Stepwise edits to a minibinder against a bacterial N-acetyltransferase

The target is a bacterial N-acetyltransferase.

Target sequence: MQFNIRKFLREDKFEILSMMKVFYSSEAVFTNGSEEIFKRDFEACIENNPYVEGYTFEKDTKILGYAMLAKSFSTEFGKTCIWLEDLYLKPEFRGKGIIPKVIKHVEDNYKDCILRLEVEDENTHAVHVYEKSGFSRLPYVEMKKEL

Starting binder sequence: SEEAKKAFHERLQEIFAAMDEFIETLEKLDYDPEKLKEFREQVKKFKEEFKKLKEEGFNDYPKQMKFLREALAFQNKLYDLMEERKKEKAAQ

Predicted complex (target, then binder):
């Protein structure tokens, strides 16, 4: 399916926030987020925060979905690391080969980088999709502390 | 193309439905009735202009994109007001 990938625009606000609410309520994400978090994420992307980029998937003025990428430097691999934080399609656009094309687009625009994502082990379908796309499992436990 | 015209039509219908929903929510939250009347009049103007674009056959892409951006801006304004009003009511 042909479609365009572009950065978030300010006029996308309501629709992007609506998709974030759905994404963070799904089985793809452990925590549910909040409206205030989604607003901060959107504004960071609009204001060109150096650690995050937001992308809209679009065809014929319809929004199909969105992605959010976080950027860091991986000292383990000595390379820029691109995190696929959010990768979401509206239900009616799933199963049309869009996600592999989005991943390919990221690969083409981020040369000599490490691409990382998080997926729950119980989401065996997504794990298999990402493994077919060339991702390998890492053996680390993730931990957080709010400061 | 005919696919693009259909997509434009469907997107604007979704935007108008969202505008109407936000105004209904603001009304349920006891928002200023005179402001609600103004918002409903603005939505009516958007729908009337959209009808003209449809009668013209959706053949003026720059005009359509300008209209879409203006509609989205108003949708976002209503959304922001609704969210702000929800916070005010929750603090009471």
């Amino acid at each position: 399916m042909q479609f365009n990938i572009r950065k978030f625009l300010r006029e996308d606000k309501f629709e992007i926030l609506s998709m974030m609410k759905v994404f963070y309520s799904s089985e793809a994400v452990f925590t549910n987020g909040s409206e205030e978090i989604f607003k901060r994420d959107f504004e960071a992307c609009i204001e060109n925060n150096p650690y995050v980029e937001g992308y809209t998937f679009e065809k014929d003025t319809k929004i199909l979905g969105y992605a959010m990428l976080a950027k860091s430097f991986s000292t383990e691999f000595g390379k820029t690391c691109i995190w696929l934080e959010d990768l979401y399609l509206k239900p009616e656009f799933r199963g049309k080969g869009i996600i592999p094309k989005v991943i390919k687009h990221v690969e083409d625009n981020y040369k000599d980088c490490i691409l990382r994502l998080e997926v729950e082990d119980e989401n065996t379908h997504a794990v298999h999709v990402y493994e077919k796309s060339g991702f390998s499992r890492l053996p680390y436990v993730e931990m957080k502390k709010e400061l | 193309s005919e696919e693009a015209k259909k997509a434009f039509h469907e997107r604007l219908q979704e935007i108008f439905a969202a505008m109407d929903e936000f105004i209904e929510t603001l009304e349920k939250l006891d928002y200023d009735p005179e402001k609600l009347k103004e918002f409903r009049e603005q939505v009516k103007k958007f729908k009337e202009e959209f009808k003209k674009l449809k009668e013209e056959g959706f053949n003026d892409y720059p005009k359509q994109m300008k209209f879409l951006r203006e509609a989205l801006a108003f949708q976002n304004k209503l959304y922001d007001l609704m969210e702000e009003r929800k916070k005010e009511k929750a603090a009471q």

All structures and changes in binding described here are computed predictions, not measurements.

Step 1 applies A7T/R11T to helix 1 of the starting binder. A7 rests on target D60 and K62, while R11 forms a salt bridge with target E15, hydrogen-bonds to the T61 backbone and lies against I63. Bearing these substitutions, the binder is predicted to bind far less strongly. No reliable complex emerges. Threonine probably cannot replace the arginine's reach and charge, though either edit could contribute. The starting design remains the current lead.

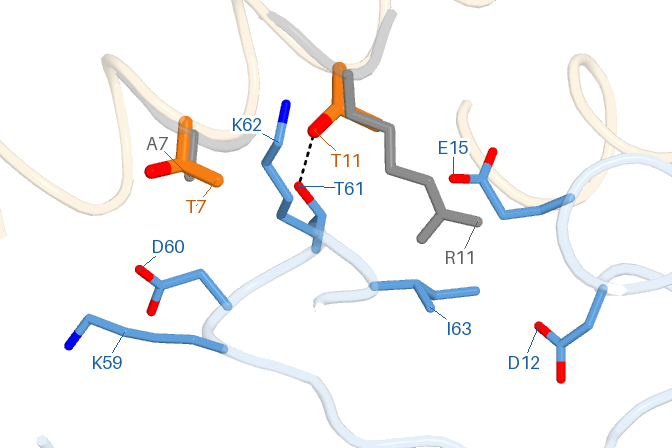
R11T and A7T near target E15, D60, T61, K62 and I63, with old side chains gray, new ones orange and target residues blue. Only one of the repeated predictions is pictured each time, with dashes for its possible hydrogen bonds; the text follows the consensus of the predictions, so the two can differ.

Step 2 tries A18S/Q75G. Binder A18, on helix 1, grazes target F14, and Q75, on helix 3, packs against the same ring. Think of A18S/Q75G as an upgrade to predicted binding. Binder S18 and I15 now pack against F14, G75 hardly reaches it, and binder E14 gains a salt bridge with target K90. Removing the glutamine may let the ring settle closer to helix 1. Both edits carry forward.

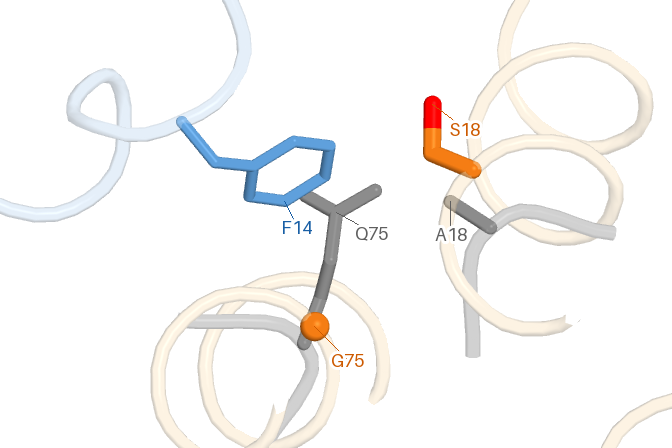
A18S and Q75G around target F14.

Step 3 makes M65N/R69H on helix 3, where M65 leans on target T61 and R69 just brushes target E11. This variant, set against the current lead, is predicted to be a roughly equivalent binder. N65 has no lasting contact, while H69 hydrogen-bonds to E11. The loss and gain may cancel, or neither may matter much. The edits are not kept.

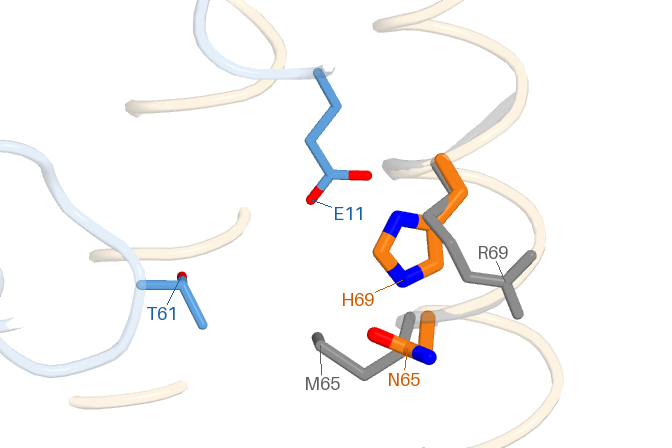
R69H and M65N beside target E11 and T61.

Step 4 tests M65I/N76S. Binder M65 contacts target T61, and N76 hydrogen-bonds to the backbone of target E11 and F14 while packing against F14. With these substitutions, the binder is expected to bind much less strongly, and both are dropped. I65 scarcely meets T61, and S76 keeps the bond to E11 but loses F14. Since the methionine was replaced without a net cost in step 3, the likelier cause is a serine too short to bridge both backbone sites.

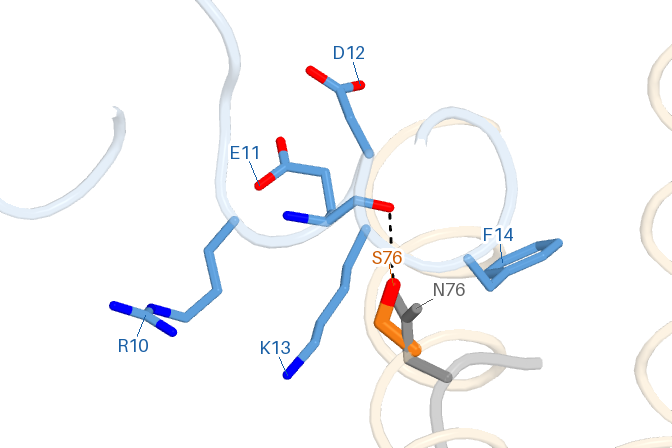
N76S beside the target stretch from R10 to F14.

Step 5 introduces I15T/L72Y. Binder I15 and L72 both sit against target F14, with L72 also touching target E11. This pair amounts to a large downgrade in predicted binding and is set aside. The binder cannot be placed with confidence. A smaller, more polar threonine and a bulkier tyrosine could each spoil the hydrophobic fit around the ring.

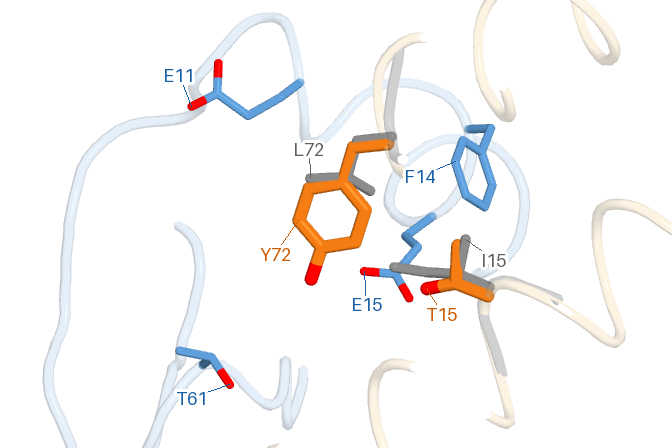
L72Y and I15T near target E11, F14, E15 and T61.

Step 6 combines R11G/Y79F. Binder R11 engages target E15, T61 and I63, and Y79, on helix 3, covers target K13, F14 and L17 and hydrogen-bonds to E35. Compared with the current lead, the variant is a far weaker binder in the prediction, and it is discarded. There is no dependable pose to inspect. Glycine removes the arginine side chain and may loosen the helix, while phenylalanine lacks the tyrosine's hydroxyl, so the cost could come from either site.

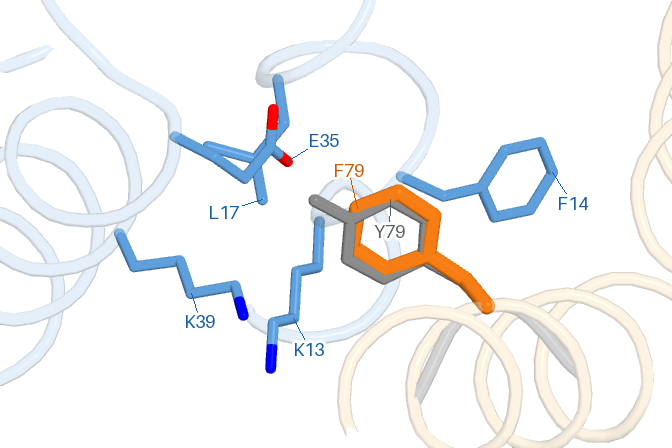
Y79F, laid onto the earlier design's pose, with target K13, F14, L17, E35 and K39.

Step 7 makes H9K/Q64N, at two binder positions without persistent target contacts. Carrying these substitutions, the binder is predicted to bind with about the same strength. Neither new side chain engages the target, which presumably explains the indifference. The current lead stays.

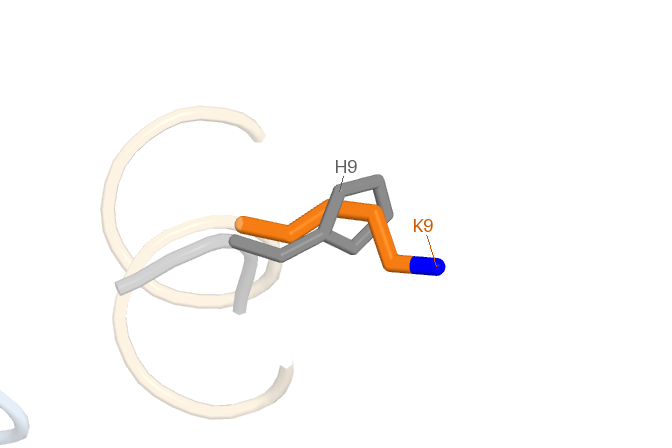
H9K, with no target residue near enough to be drawn.

Step 8 tries A4Y/N76F. Binder A4, early in helix 1, touches D60 in a target loop, and N76 bonds to the target backbone at E11 and F14. Think of A4Y/N76F as a steep downgrade to computed binding. No convincing pose is found. Phenylalanine cannot make the asparagine's hydrogen bonds, and either new ring may crowd the interface. Neither edit is retained.

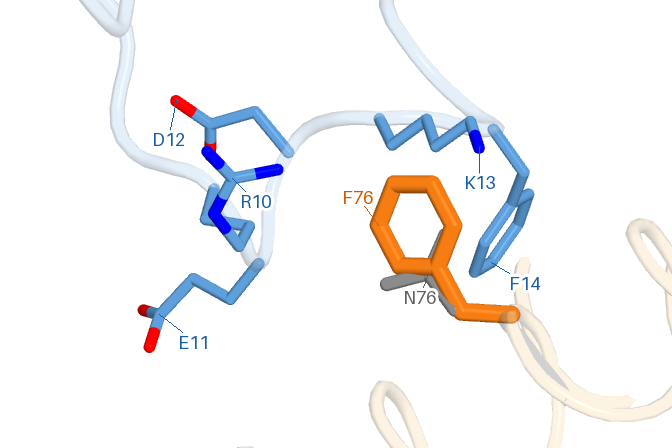
N76F, overlaid on the earlier design's pose, beside target R10 through F14.

Step 9 places F8P/E14I in helix 1. F8 lightly touches target D60 and T61, and binder E14 pairs with target K90 while lying near the like-charged E92. Set against the current lead, the variant is a weaker predicted binder and is not kept. I14 only skims target K62, and binder A4 leaves target D60, although binder Y79 and E83 gain polar contacts with target K21. The lost K90 salt bridge and proline's tendency to disrupt a helix are both plausible causes.

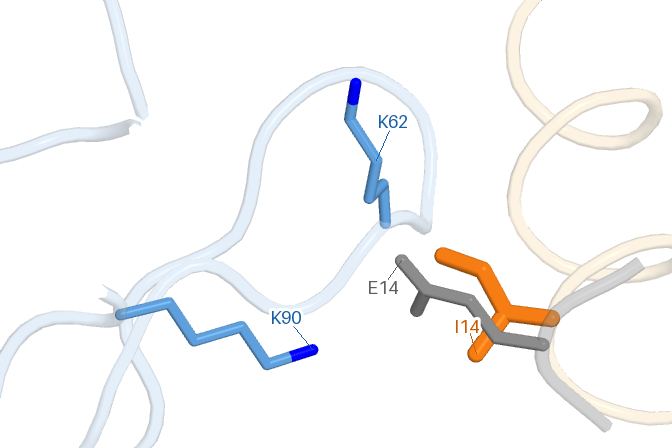
E14I near target K62 and K90.

Step 10 tests N76L/E83K on helix 3. N76 holds the target backbone at E11 and F14, and E83 lies against target K39 and the similarly acidic E35. Bearing this pair, the binder is modelled as binding far less strongly, so the current lead stands. Its placement is too uncertain to give contacts. Leucine is close to asparagine in size but has no polar group, which suggests that the hydrogen bonds matter, though K83 might also repel K39.

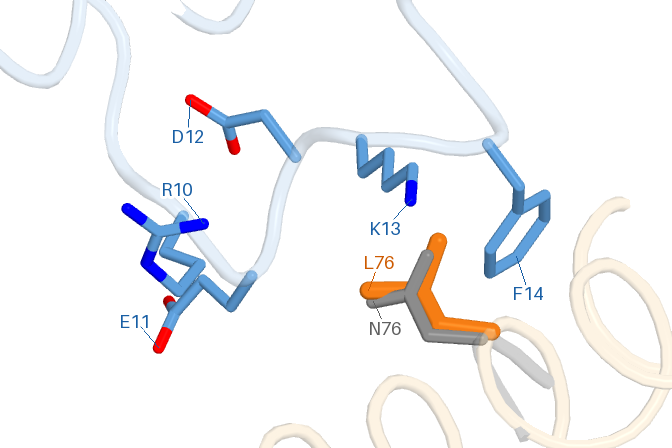
N76L, superimposed on the earlier design's pose, with target R10 through F14.

Step 11 applies R11W/E83Q. Binder R11 links target E15 to the T61 backbone and touches I63, while E83 sits by target E35 and K39. The pair counts as a major downgrade to expected binding and is dropped. No trustworthy complex results. Threonine, glycine and tryptophan at binder position 11 have now all accompanied large losses, pointing to a need for arginine's long, charged side chain, although none was tried alone.

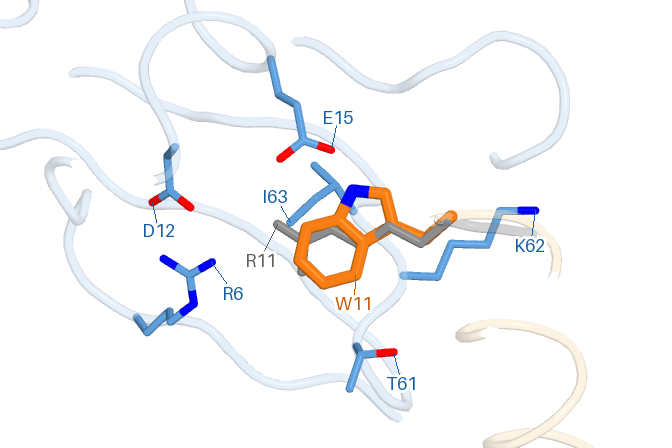
R11W, laid onto the earlier design's pose, among target R6, D12, E15, T61 and I63.

Step 12 introduces Y79W/E83D. Binder Y79 lies over target K13, F14 and L17 with its hydroxyl bonded to E35, and E83 touches target E35 and K39. This variant, set beside the current lead, is predicted to be a stronger binder. W79 gives up the hydrogen bond but extends the packing to K39. D83 forms a salt bridge with K39, despite the nearby target acids E35 and E36, and binder K86 pairs with E35. The broader ring and new charge pairs probably outweigh the lost bond. Both edits carry forward.

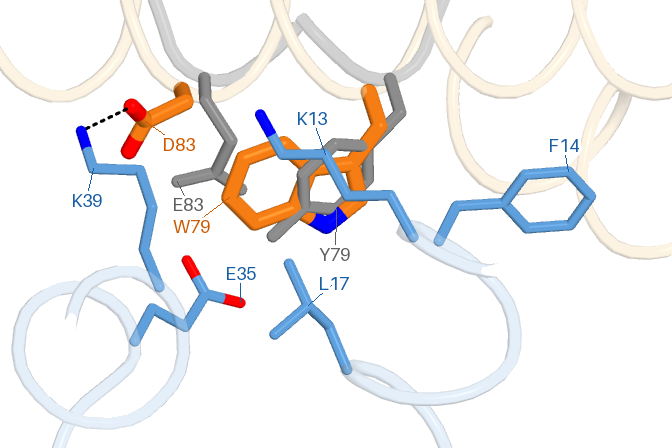
Y79W and E83D with target K13, F14, L17, E35 and K39.

Step 13 makes E10Y/S18Y on helix 1. Binder E10 has a salt bridge with target K62, and binder S18 touches target F14. With the two tyrosines, the binder is predicted to bind more strongly. Y10 packs against target K62 and F93 and hydrogen-bonds to E92, while Y18 reaches both F14 and the target's own S18. The rings appear to cover more surface, though their separate contributions are unknown. This design becomes the current lead.

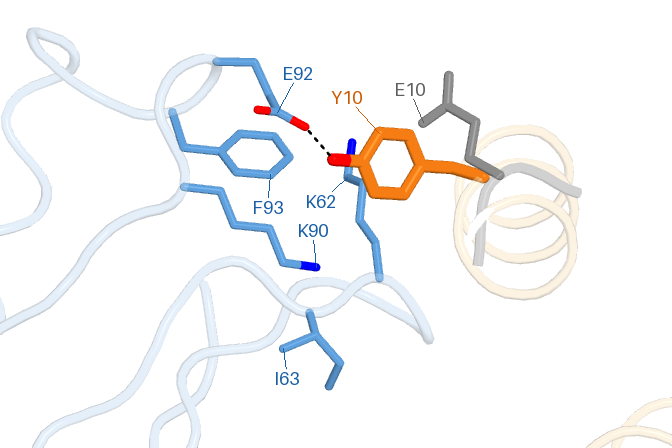
E10Y among target K62, I63, K90, E92 and F93.

Step 14 tries A7E/W79Y. Binder A7 sits against target D60 and K62, and W79 spans target K13, F14, L17 and K39. Think of A7E/W79Y as a large downgrade to modelled binding. E7 gains a salt bridge with K62 and Y79 recovers the bond to target E35, but Y79 lacks the packing on K13 and K39, and binder Y10 leaves target F93. The added polar contacts seemingly do not repay the lost packing. Neither edit is kept.

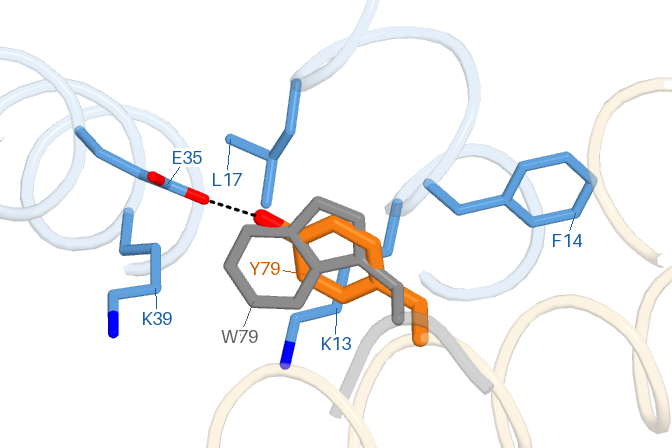
W79Y near target K13, F14, L17, E35 and K39.

Step 15 tests I15N/R69I. Binder I15 presses on target F14, and R69 only grazes target E11. Against the current lead, the variant is expected to be a far weaker binder, and it is discarded. N15 still contacts F14, I69 has no stable partner, and binder R11 gains a salt bridge with target D12. The contacts alone do not explain the drop. Burying a polar amide against the ring may be costly, which would agree with the I15T variant.

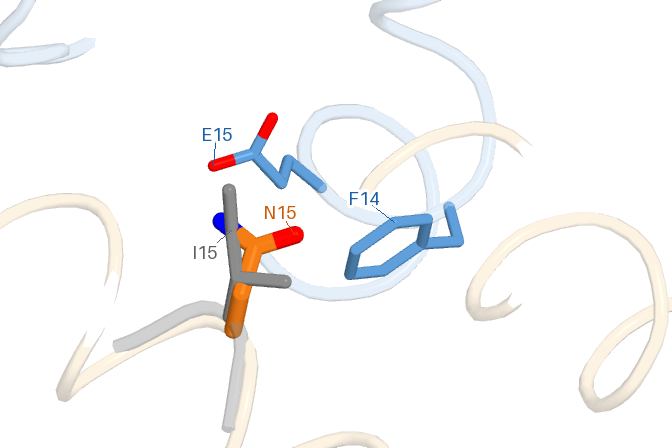
I15N beside target F14 and E15.

Step 16 combines R69K/G75L on helix 3, where R69 and G75 make only glancing contact with target E11 and F14, respectively. Bearing these substitutions, the binder is predicted to bind much less strongly, and the current lead stays. K69 packs against E11, but L75 still hardly meets F14. On helix 1, F8 loses a backbone hydrogen bond to target T61, and Y10 loses target E92 and F93. Added bulk at position 75 may shift how the binder sits, consistent with the gain when glutamine was removed, though R69K cannot be excluded.

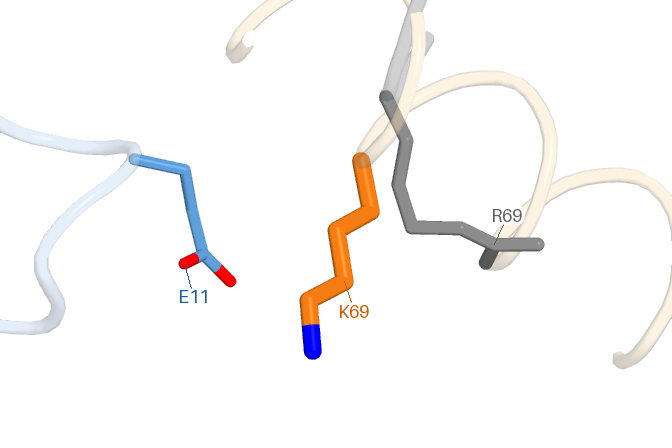
R69K beside target E11.

The best design overall is the one from step 13. It differs from the start by E10Y/A18Y/Q75G/Y79W/E83D and is predicted to bind far more strongly, through a confidently modelled interface.

Final binder sequence: SEEAKKAFHYRLQEIFAYMDEFIETLEKLDYDPEKLKEFREQVKKFKEEFKKLKEEGFNDYPKQMKFLREALAFGNKLWDLMDERKKEKAAQ

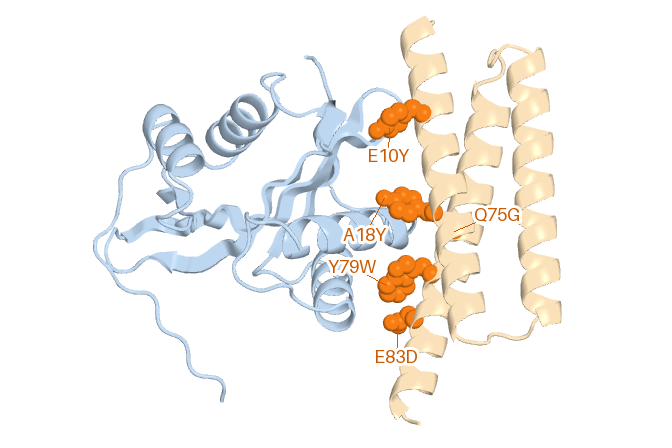
The whole final complex, with the target pale blue, the binder pale orange and side chains that differ from the start as orange spheres.

The predictions favor a binder that surrounds target F14 using helices 1 and 3, although the paired edits make each position's preference an inference. Around that ring, they favor hydrophobic I15, F22 and L72, tyrosine at 18, glycine at 75, and tryptophan at 79, which also reaches target K13, L17 and K39. Two polar binder residues appear to anchor the interface: R11, bonded to target E15 and the T61 backbone, and N76, bonded to the backbone of target E11 and F14. At the edges, the favored design places Y10 against target K62, E92 and F93, and pairs binder E14, D80, D83, K86 and K87 with target K90, K13, K39, E35 and E36, respectively.

Binder positions 9 and 64 look tolerant of change. The predictions disfavor replacing R11 or N76, putting a polar residue at 15, adding bulk at 75, placing proline within helix 1, and trading broad aromatic packing for an extra polar contact.